# Minibinder replacements against a bacterial SnoaL-like protein

Target, a bacterial SnoaL-like protein: MLTEHKAKEFAEHWIQAWNNHDIESIVSHYAGDVEYFSPFLTRLANNPHGTLRGKWALKEYLAKGLAAYPDLNFVLKNVLFGVRSIVIQYQSVNNLNASEVFEFDENGLVSRVQCHYDKW

Starting binder, 64 residues: NLSKTIDRETEKRLLTVFDALKRRKRRASGEEAAKYQAALKELDRAIDEHDLAVIERYLRAYLQ

In silico complex, binder last:
């Protein structure tokens, strides 16, 4: 069962994995068949649909993000709780305000992510 | 080091396996559903750990 404590712990670990530039730790949060949605997929991965499926495709994409932003340092702002889901709100690269909706499967892995940004 | 990756074709086959396992779980109940949930967990672990023997076992079992 998702609790407030577990949700905050997840968010802190997720942010820490990104700030450590640790691609393996980052992708360890996701299910192998994760569905991932981001408006930046059209720019950074030449993906006009803005969606990826599968942990390997996601790992490849996220690694490009780390390579593009070697000084990446996310700042956690807030964690919102939902039904088997959370929203992580954080300051991203380029002073973007980001919100990512994470949905969890029954094994506690992220099965679906919807990324939102205040600028494009 | 982004070293060890599964090729694109194997990834597509694994996504088919995930679909098959999830369909079987939805049709099942009780112990049988728990069996497929455990299988999904094992497959996720094997992918994360690059355990090719386990991955290949699932490809053989669920792509028939």
């Amino acid at each position: 069962m998702l609790t407030e404590h577990k949700a905050k712990e997840f968010a802190e670990h997720w942010i820490q994995a990104w700030n450590n530039h640790d691609i393996e730790s980052i992708v360890s949060h996701y299910a192998g068949d994760v569905e991932y949605f981001s408006p930046f997929l059209t720019r950074l991965a030449n993906n006009p649909h803005g969606t990826l499926r599968g942990k390997w495709a996601l790992k490849e994409y996220l690694a490009k993000g780390l390579a593009a932003y070697p000084d990446l340092n996310f700042v956690l702002k807030n964690v919102l709780f939902g039904v088997r889901s959370i929203v992580i709100q954080y300051q991203s690269v380029n002073n973007l305000n980001a919100s990512e909706v994470f949905e969890f499967d029954e094994n506690g892995l992220v099965s679906r992510v919807q990324c939102h940004y205040d600028k494009w | 080091n982004l070293s060890k990756t599964i090729d694109r074709e194997t990834e597509k086959r694994l996504l088919t396996v995930f679909d098959a396992l999830k369909r079987r779980k939805r049709r099942a109940s009780g112990e049988e559903a728990a069996k497929y949930q455990a299988a999904l967990k094992e497959l996720d672990r094997a992918i994360d750990e690059h355990d090719l023997a386990v991955i290949e076992r699932y490809l053989r079992a669920y792509l028939q």

The site comprised the target's helical residues K55, W56, A57, K59 and E60, strand residues R53 and L109, and loop residues A31, G32, D33, G54, E106 and N107. The starting binder met it with its first two helices. All structures and effects described here were computed, and none was measured. Each candidate was compared with its parent, the best design up to that point.

## 1. D7Y and L15N

With D7Y and L15N, the binder was predicted to bind better. In helix 1, D7 had made no steady contact, whereas Y7 packed on target W56, an aromatic partner. N15 gave up leucine's contact with target D33 but stayed against target R53 and hydrogen-bonded to its backbone. Binder T10 and E11 also gained contacts. Neither replacement could be credited alone, and both were carried forward.

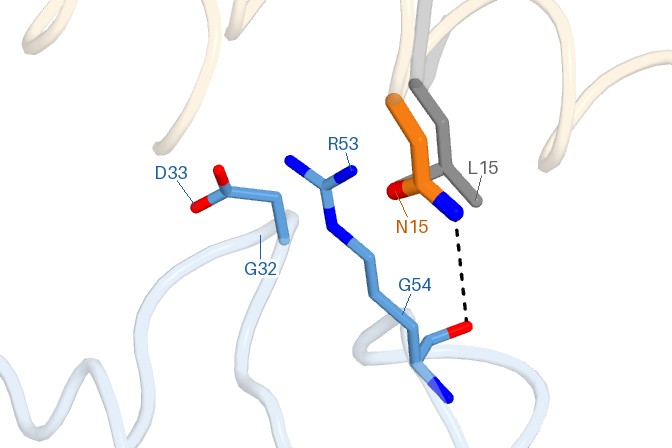
L15N beside target D33 and R53, with the old side chain gray, the new one orange and target residues blue. Only one of the repeated predictions is pictured each time, with dashes for its possible hydrogen bonds; the text follows the consensus of the predictions, so the two can differ.

## 2. F18M and D19N

Introduced into the parent, F18M and D19N produced a large predicted loss in binding. In helix 1, F18 had rested on target G32 and D33, and D19 had formed a salt bridge with target R53. The candidate could not be placed reliably, perhaps for want of the flat ring, the charge or both. It was dropped.

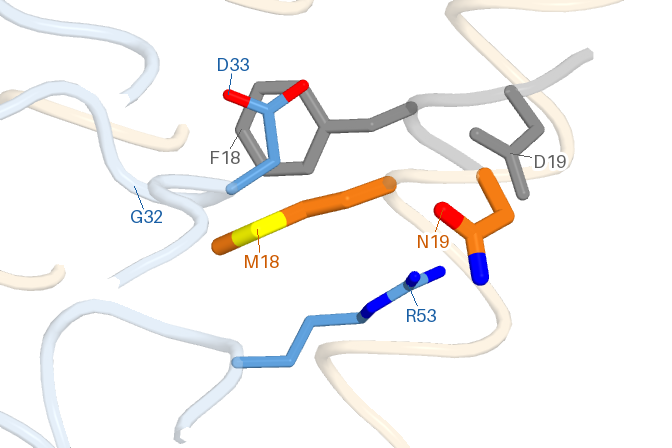
F18M and D19N near target G32, D33 and R53.

## 3. E11M and L40F

The E11M and L40F candidate was expected to bind far less tightly than the parent, and was discarded. Binder E11, in helix 1, had hydrogen-bonded to the backbone of target K55, W56 and A57. Methionine's side chain could not substitute, although M11 still packed on W56 and bonded to it through its own backbone. Binder Y7, T10 and L14 lost their W56 contacts, and new packing by F40 on target D33 evidently did not compensate.

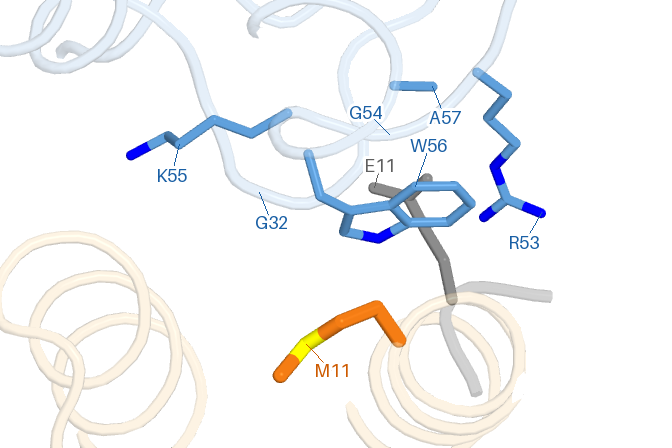
E11M beside target G54, K55, W56 and A57.

## 4. D44W and I47R

As for D44W and I47R, the modelled binding ended up much worse, and the parent stayed. In helix 2, D44 had hydrogen-bonded to the backbone of target G32, while I47 had packed on target G32, K55 and W56. No dependable pose emerged. Tryptophan may have crowded the loop, and arginine may have been repelled by K55.

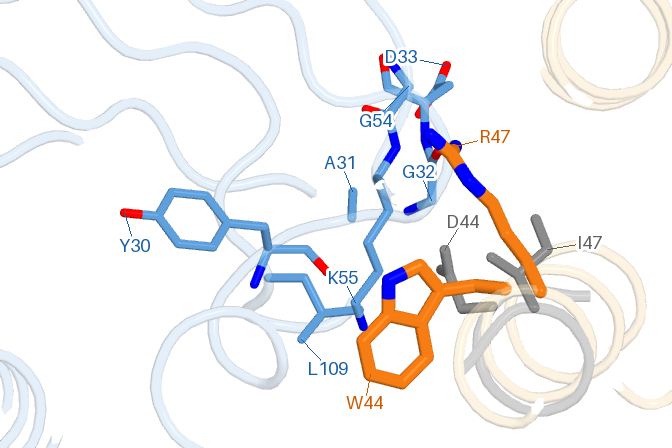
D44W and I47R laid onto the parent's pose, near target G32, K55 and L109.

## 5. F18L and L40F

F18L and L40F brought a large drop in computed binding and were not kept. Binder L40, in helix 2, had only grazed target N107, whereas F18 had lain against target G32 and D33. The new pose was uncertain. Leucine may have covered that loop less well than a ring, although the added bulk at 40 could also have mattered.

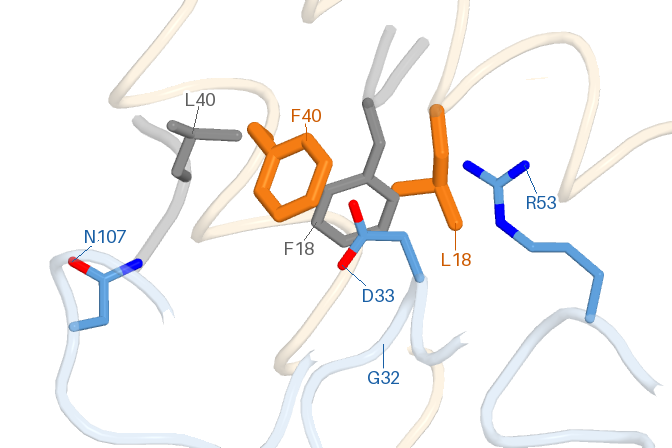
F18L and L40F near target G32, D33 and N107.

## 6. L14N and L52F

The L14N and L52F candidate was predicted to bind more tightly, and became the parent. In helix 1, N14 kept only a trace of leucine's contact with target W56. In helix 3, F52 reached that tryptophan, which L52 had not steadily done. The new aromatic packing plausibly outweighed the lost contact, but the replacements were not tested separately.

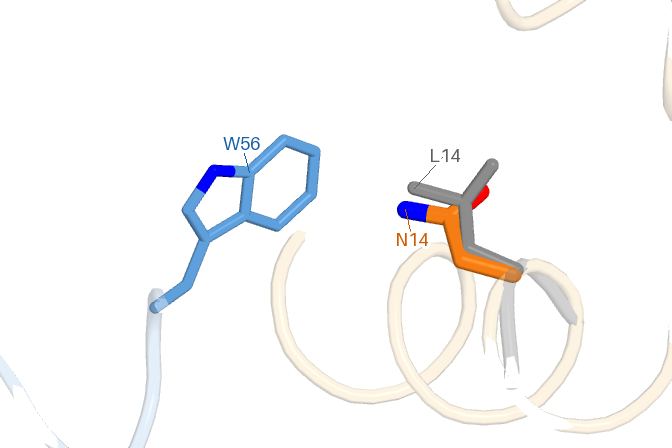
L14N beside target W56.

## 7. D44G and H50E

With D44G and H50E, predicted binding ended up far worse, so neither was adopted. Binder H50, in the loop after helix 2, had packed on target W56. Glycine at 44 removed the side chain facing the backbone of target G32 and may also have loosened the helix. With no trustworthy pose, the causes could not be separated.

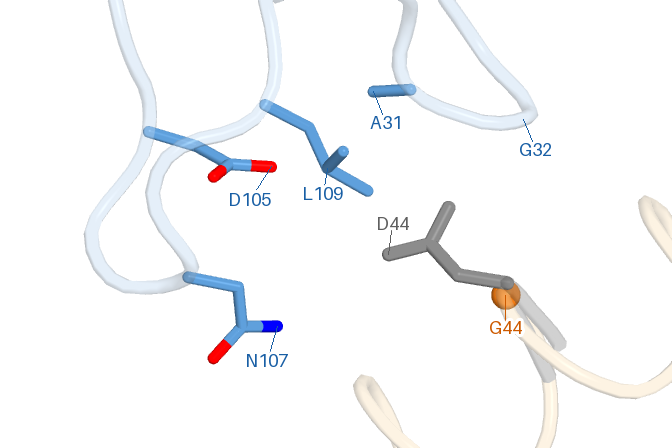
D44G laid onto the parent's pose, near target G32, D105 and L109.

## 8. E11F and K22R

In the parent, E11F and K22R caused a large computed loss and were rejected. No reliable placement was found. Binder K22, in helix 1, had paired with target D33, and arginine preserved that charge. Suspicion therefore fell more on F11, whose ring could not accept hydrogen bonds from the backbone of target K55 to A57.

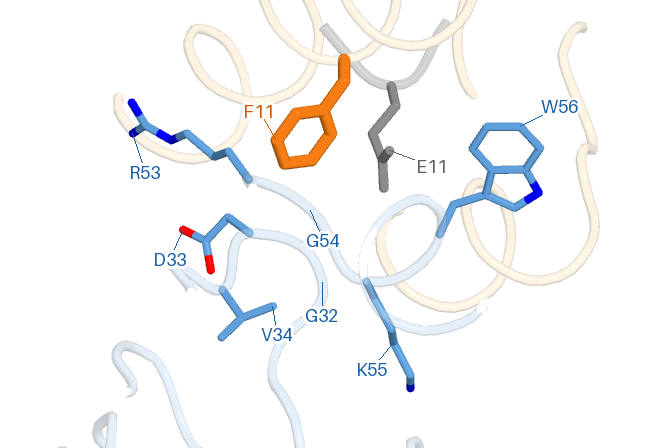
E11F near target G54, K55 and W56.

## 9. F18M and D44S

The F18M and D44S candidate was expected to bind much more weakly and was set aside. Both binder positions had contacted target G32, F18 by packing and D44 by hydrogen bonding. The complex was not modelled with confidence. Flexible methionine and short, uncharged serine may have been unable to hold that loop.

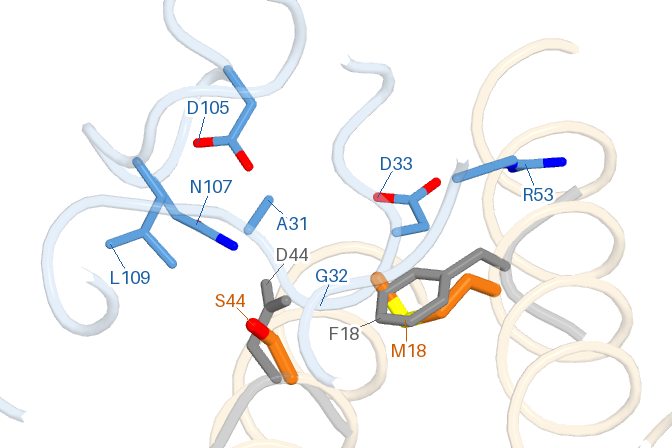
D44S and F18M laid onto the parent's pose, near target G32, D33 and L109.

## 10. K4D and N15S

As for K4D and N15S, the binder was predicted to fare far worse, and the parent was retained. Early in helix 1, the salt bridge from K4 to target E60 gave way to neighboring negative charges, a likely penalty. S15 still packed on target R53 but lost asparagine's hydrogen bond to its backbone.

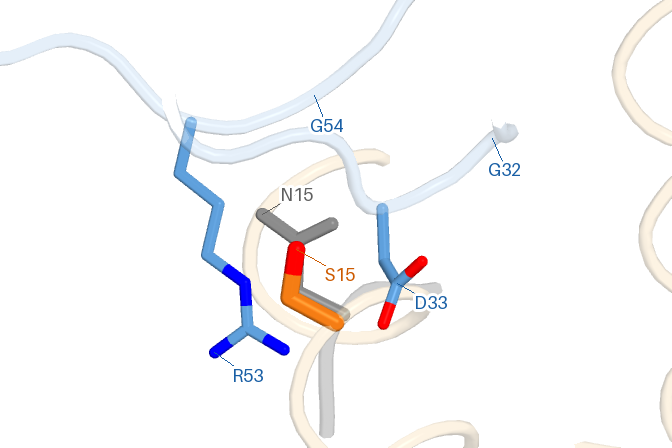
N15S beside target D33, R53 and G54.

## 11. Y7K and E11V

Y7K and E11V produced a steep predicted decline in binding and were dropped. Binder K7 lost tyrosine's packing on target W56. V11 touched only target A57, without glutamate's backbone hydrogen bonds. A new hydrogen bond from binder H50 to W56 apparently fell well short of replacing these contacts.

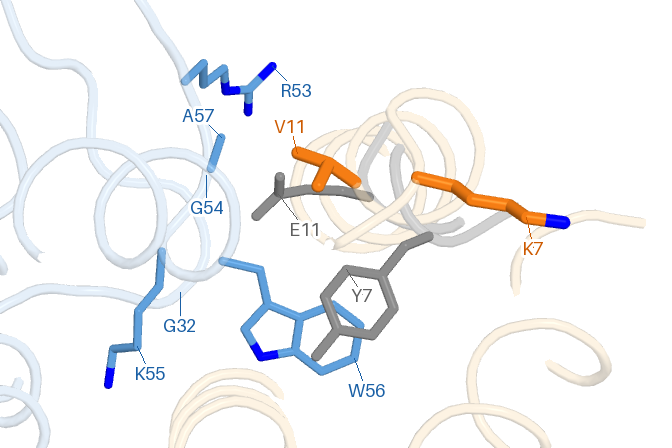
E11V and Y7K near target K55, W56 and A57.

## 12. E11L and F52L

The E11L and F52L candidate was computed to bind far less tightly and went no further. Its pose was unresolved. Binder L11 lacked the carboxylate for the target backbone around W56, and position 52 lost the ring that had packed on that tryptophan. Either could have contributed.

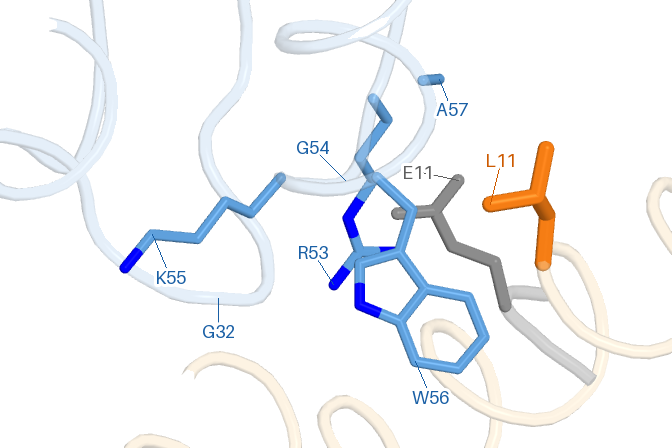
E11L near target K55, W56 and A57.

## 13. Y7K and D44G

With Y7K and D44G, modelled binding ended up much worse, leaving the parent in place. No convincing pose was obtained. The replacements removed the helix 1 ring on target W56 and the helix 2 aspartate at target G32, probably weakening both helices' hold at once.

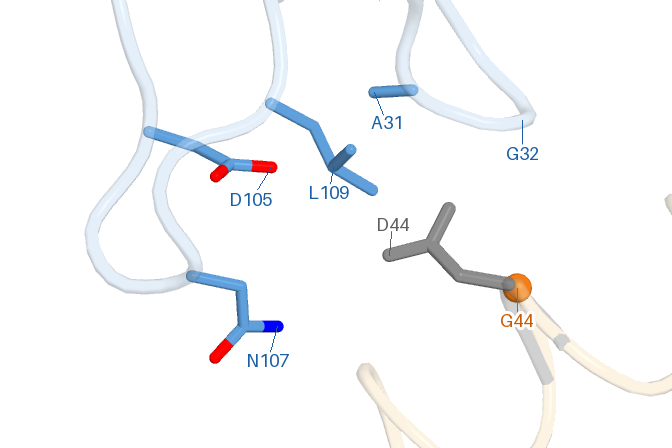
D44G laid onto the parent's pose, near target A31, G32 and L109.

## 14. E11W and D44I

Introduced together, E11W and D44I gave a large predicted loss and were discarded. Both exchanged a binder carboxylate for a hydrophobic group, and the pose became unreliable. The target backbone at K55 to A57 and at G32 seemed to need polar partners more than extra bulk.

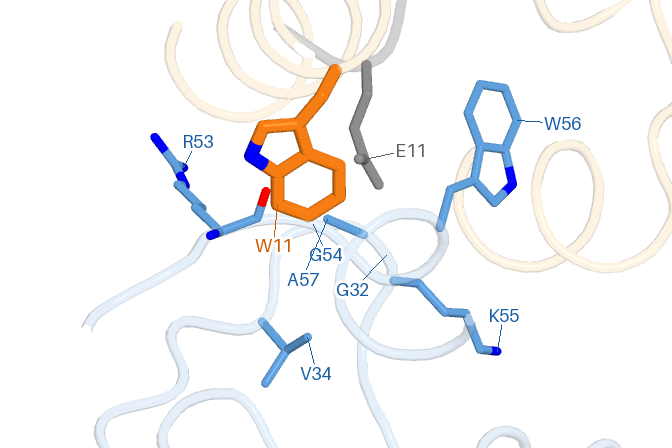
E11W laid onto the parent's pose, near target G54, K55 and W56.

## 15. R8H and F18R

The R8H and F18R candidate was expected to bind far more weakly, had no clear pose and was not kept. In the parent, binder R8 had only brushed target E60, making position 18 the likelier cause. Arginine could in principle have paired with target D33, but it lacked phenylalanine's hydrophobic face for packing on the loop.

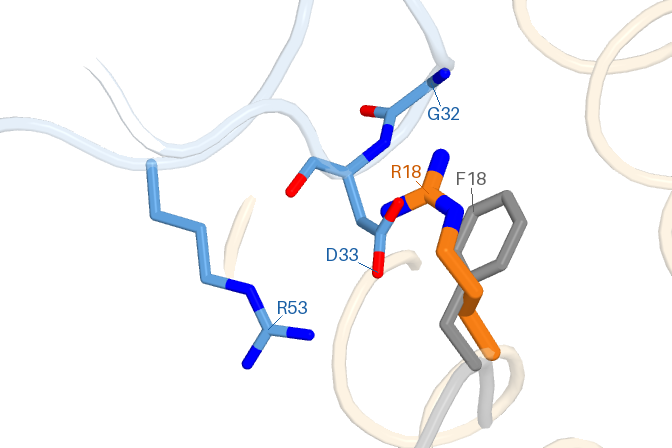
F18R laid onto the parent's pose, near target G32, D33 and R53.

## 16. I47V and H50E

As for I47V and H50E, the binder was predicted to bind better, and both were carried forward. The smaller V47 lost contact with target G32 but kept its packing and backbone hydrogen bond with target W56. E50 packed on W56 as histidine had. Binder D44 no longer sat close to the like-charged target D105, which may have helped, though the contacts did not clearly explain the gain. H50E's presence here pointed to D44G as the problem in candidate 7.

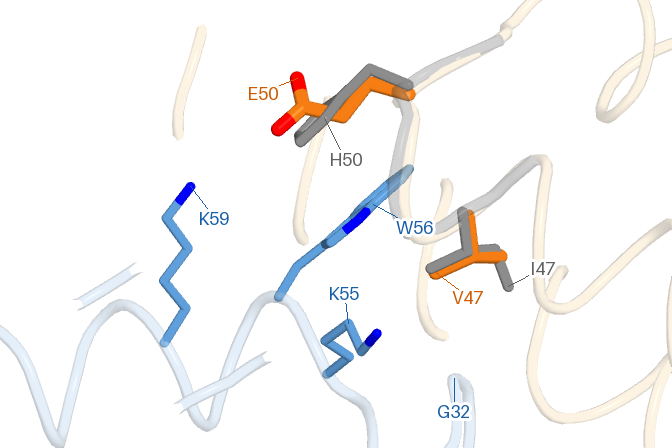
I47V and H50E near target K55, W56 and K59.

## 17. E11M and E50Q

E11M and E50Q led to a large loss in computed binding and were rejected. The candidate could not be positioned with confidence. Binder Q50 kept the shape of the glutamate that had lain on target W56, though not its charge. M11 again removed the carboxylate facing the target backbone, the more probable cause.

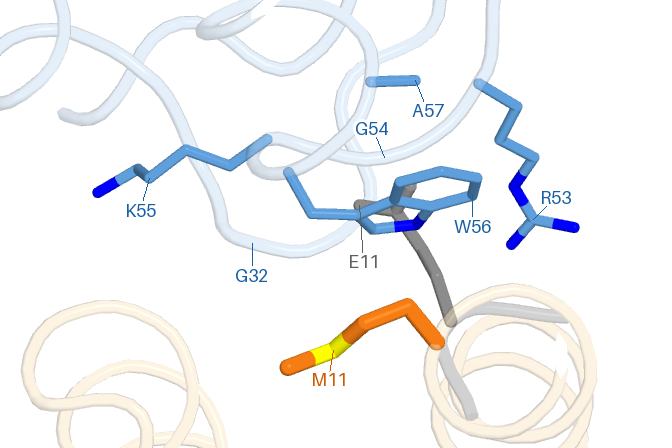
E11M near target K55, W56 and A57.

## 18. R27Q and Y58F

The R27Q and Y58F candidate was predicted to bind about as well as the parent, which was retained. Neither binder position, in helices 1 and 3 respectively, steadily contacted the target before or after. Binder D44 moved back toward target D105 and L109 with no evident net effect.

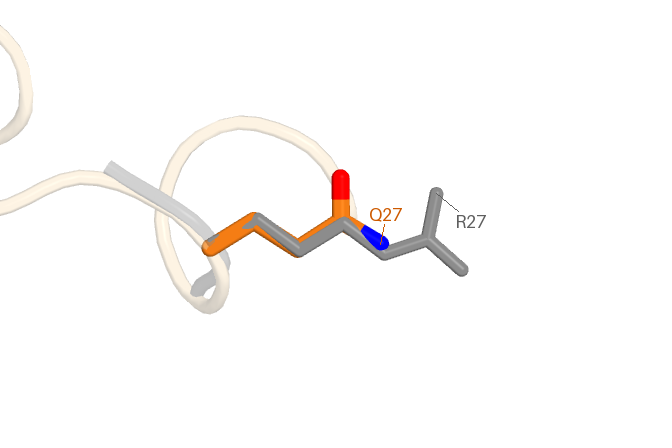
R27Q, with no target residue close enough to be drawn.

## 19. N15L and I55L

With N15L and I55L, expected binding ended up about the same, and the parent stayed. Binder L15 traded the hydrogen bond to target R53's backbone for broader packing on target D33, R53 and G54. In helix 3, L55 lay against target W56 as isoleucine had. The hydrogen bond thus appeared dispensable, hinting that D7Y had mattered more in candidate 1 and K4D in candidate 10.

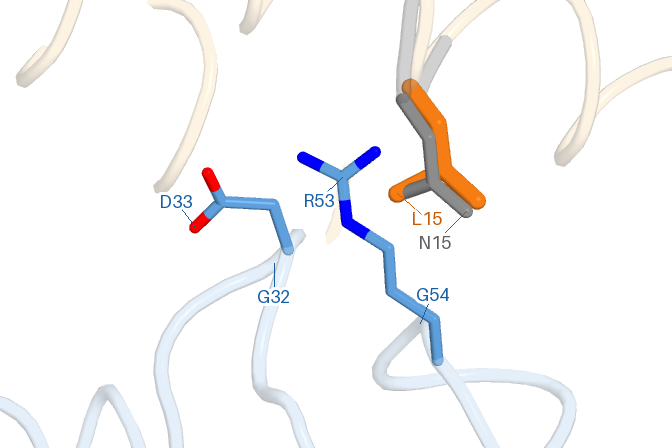
N15L beside target D33, R53 and G54.

## The resulting design

Candidate 16 was the best overall, with a confidently modelled interface and far better predicted binding than the start. It carried D7Y, L14N, L15N, I47V, H50E and L52F.

Final binder: NLSKTIYRETEKRNNTVFDALKRRKRRASGEEAAKYQAALKELDRAVDEEDFAVIERYLRAYLQ

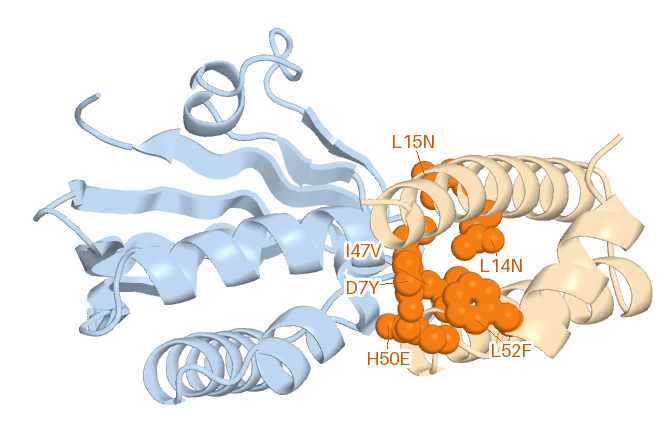
The whole final complex, with the target pale blue, the binder pale orange and side chains that differ from the start as orange spheres.

## What the predictions favored

Because replacements came in pairs, these preferences remained inferences. The predictions favored surrounding target W56, with aromatic rings at binder positions 7 and 52 supported by T10, V47, E50 and I55.

They also favored glutamate at binder position 11 for the backbone of target K55 to A57, aspartate at 44 for the backbone of target G32, and phenylalanine at 18 against target G32 and D33. Every candidate that replaced one of these was predicted to bind far worse.

Complementary charges completed the modelled interface: binder K4 and R8 with target E60, binder D19 with target R53, binder K22 with target D33, binder K25 with target E106, and binder D48 with target K55. Binder position 15 accepted asparagine or leucine, and 27, 55 and 58 tolerated the replacements tried. The changes to avoid were hydrophobic side chains at 11, loss of the aspartate at 44, removal of the rings at 7, 18 or 52, and a negative charge facing target E60.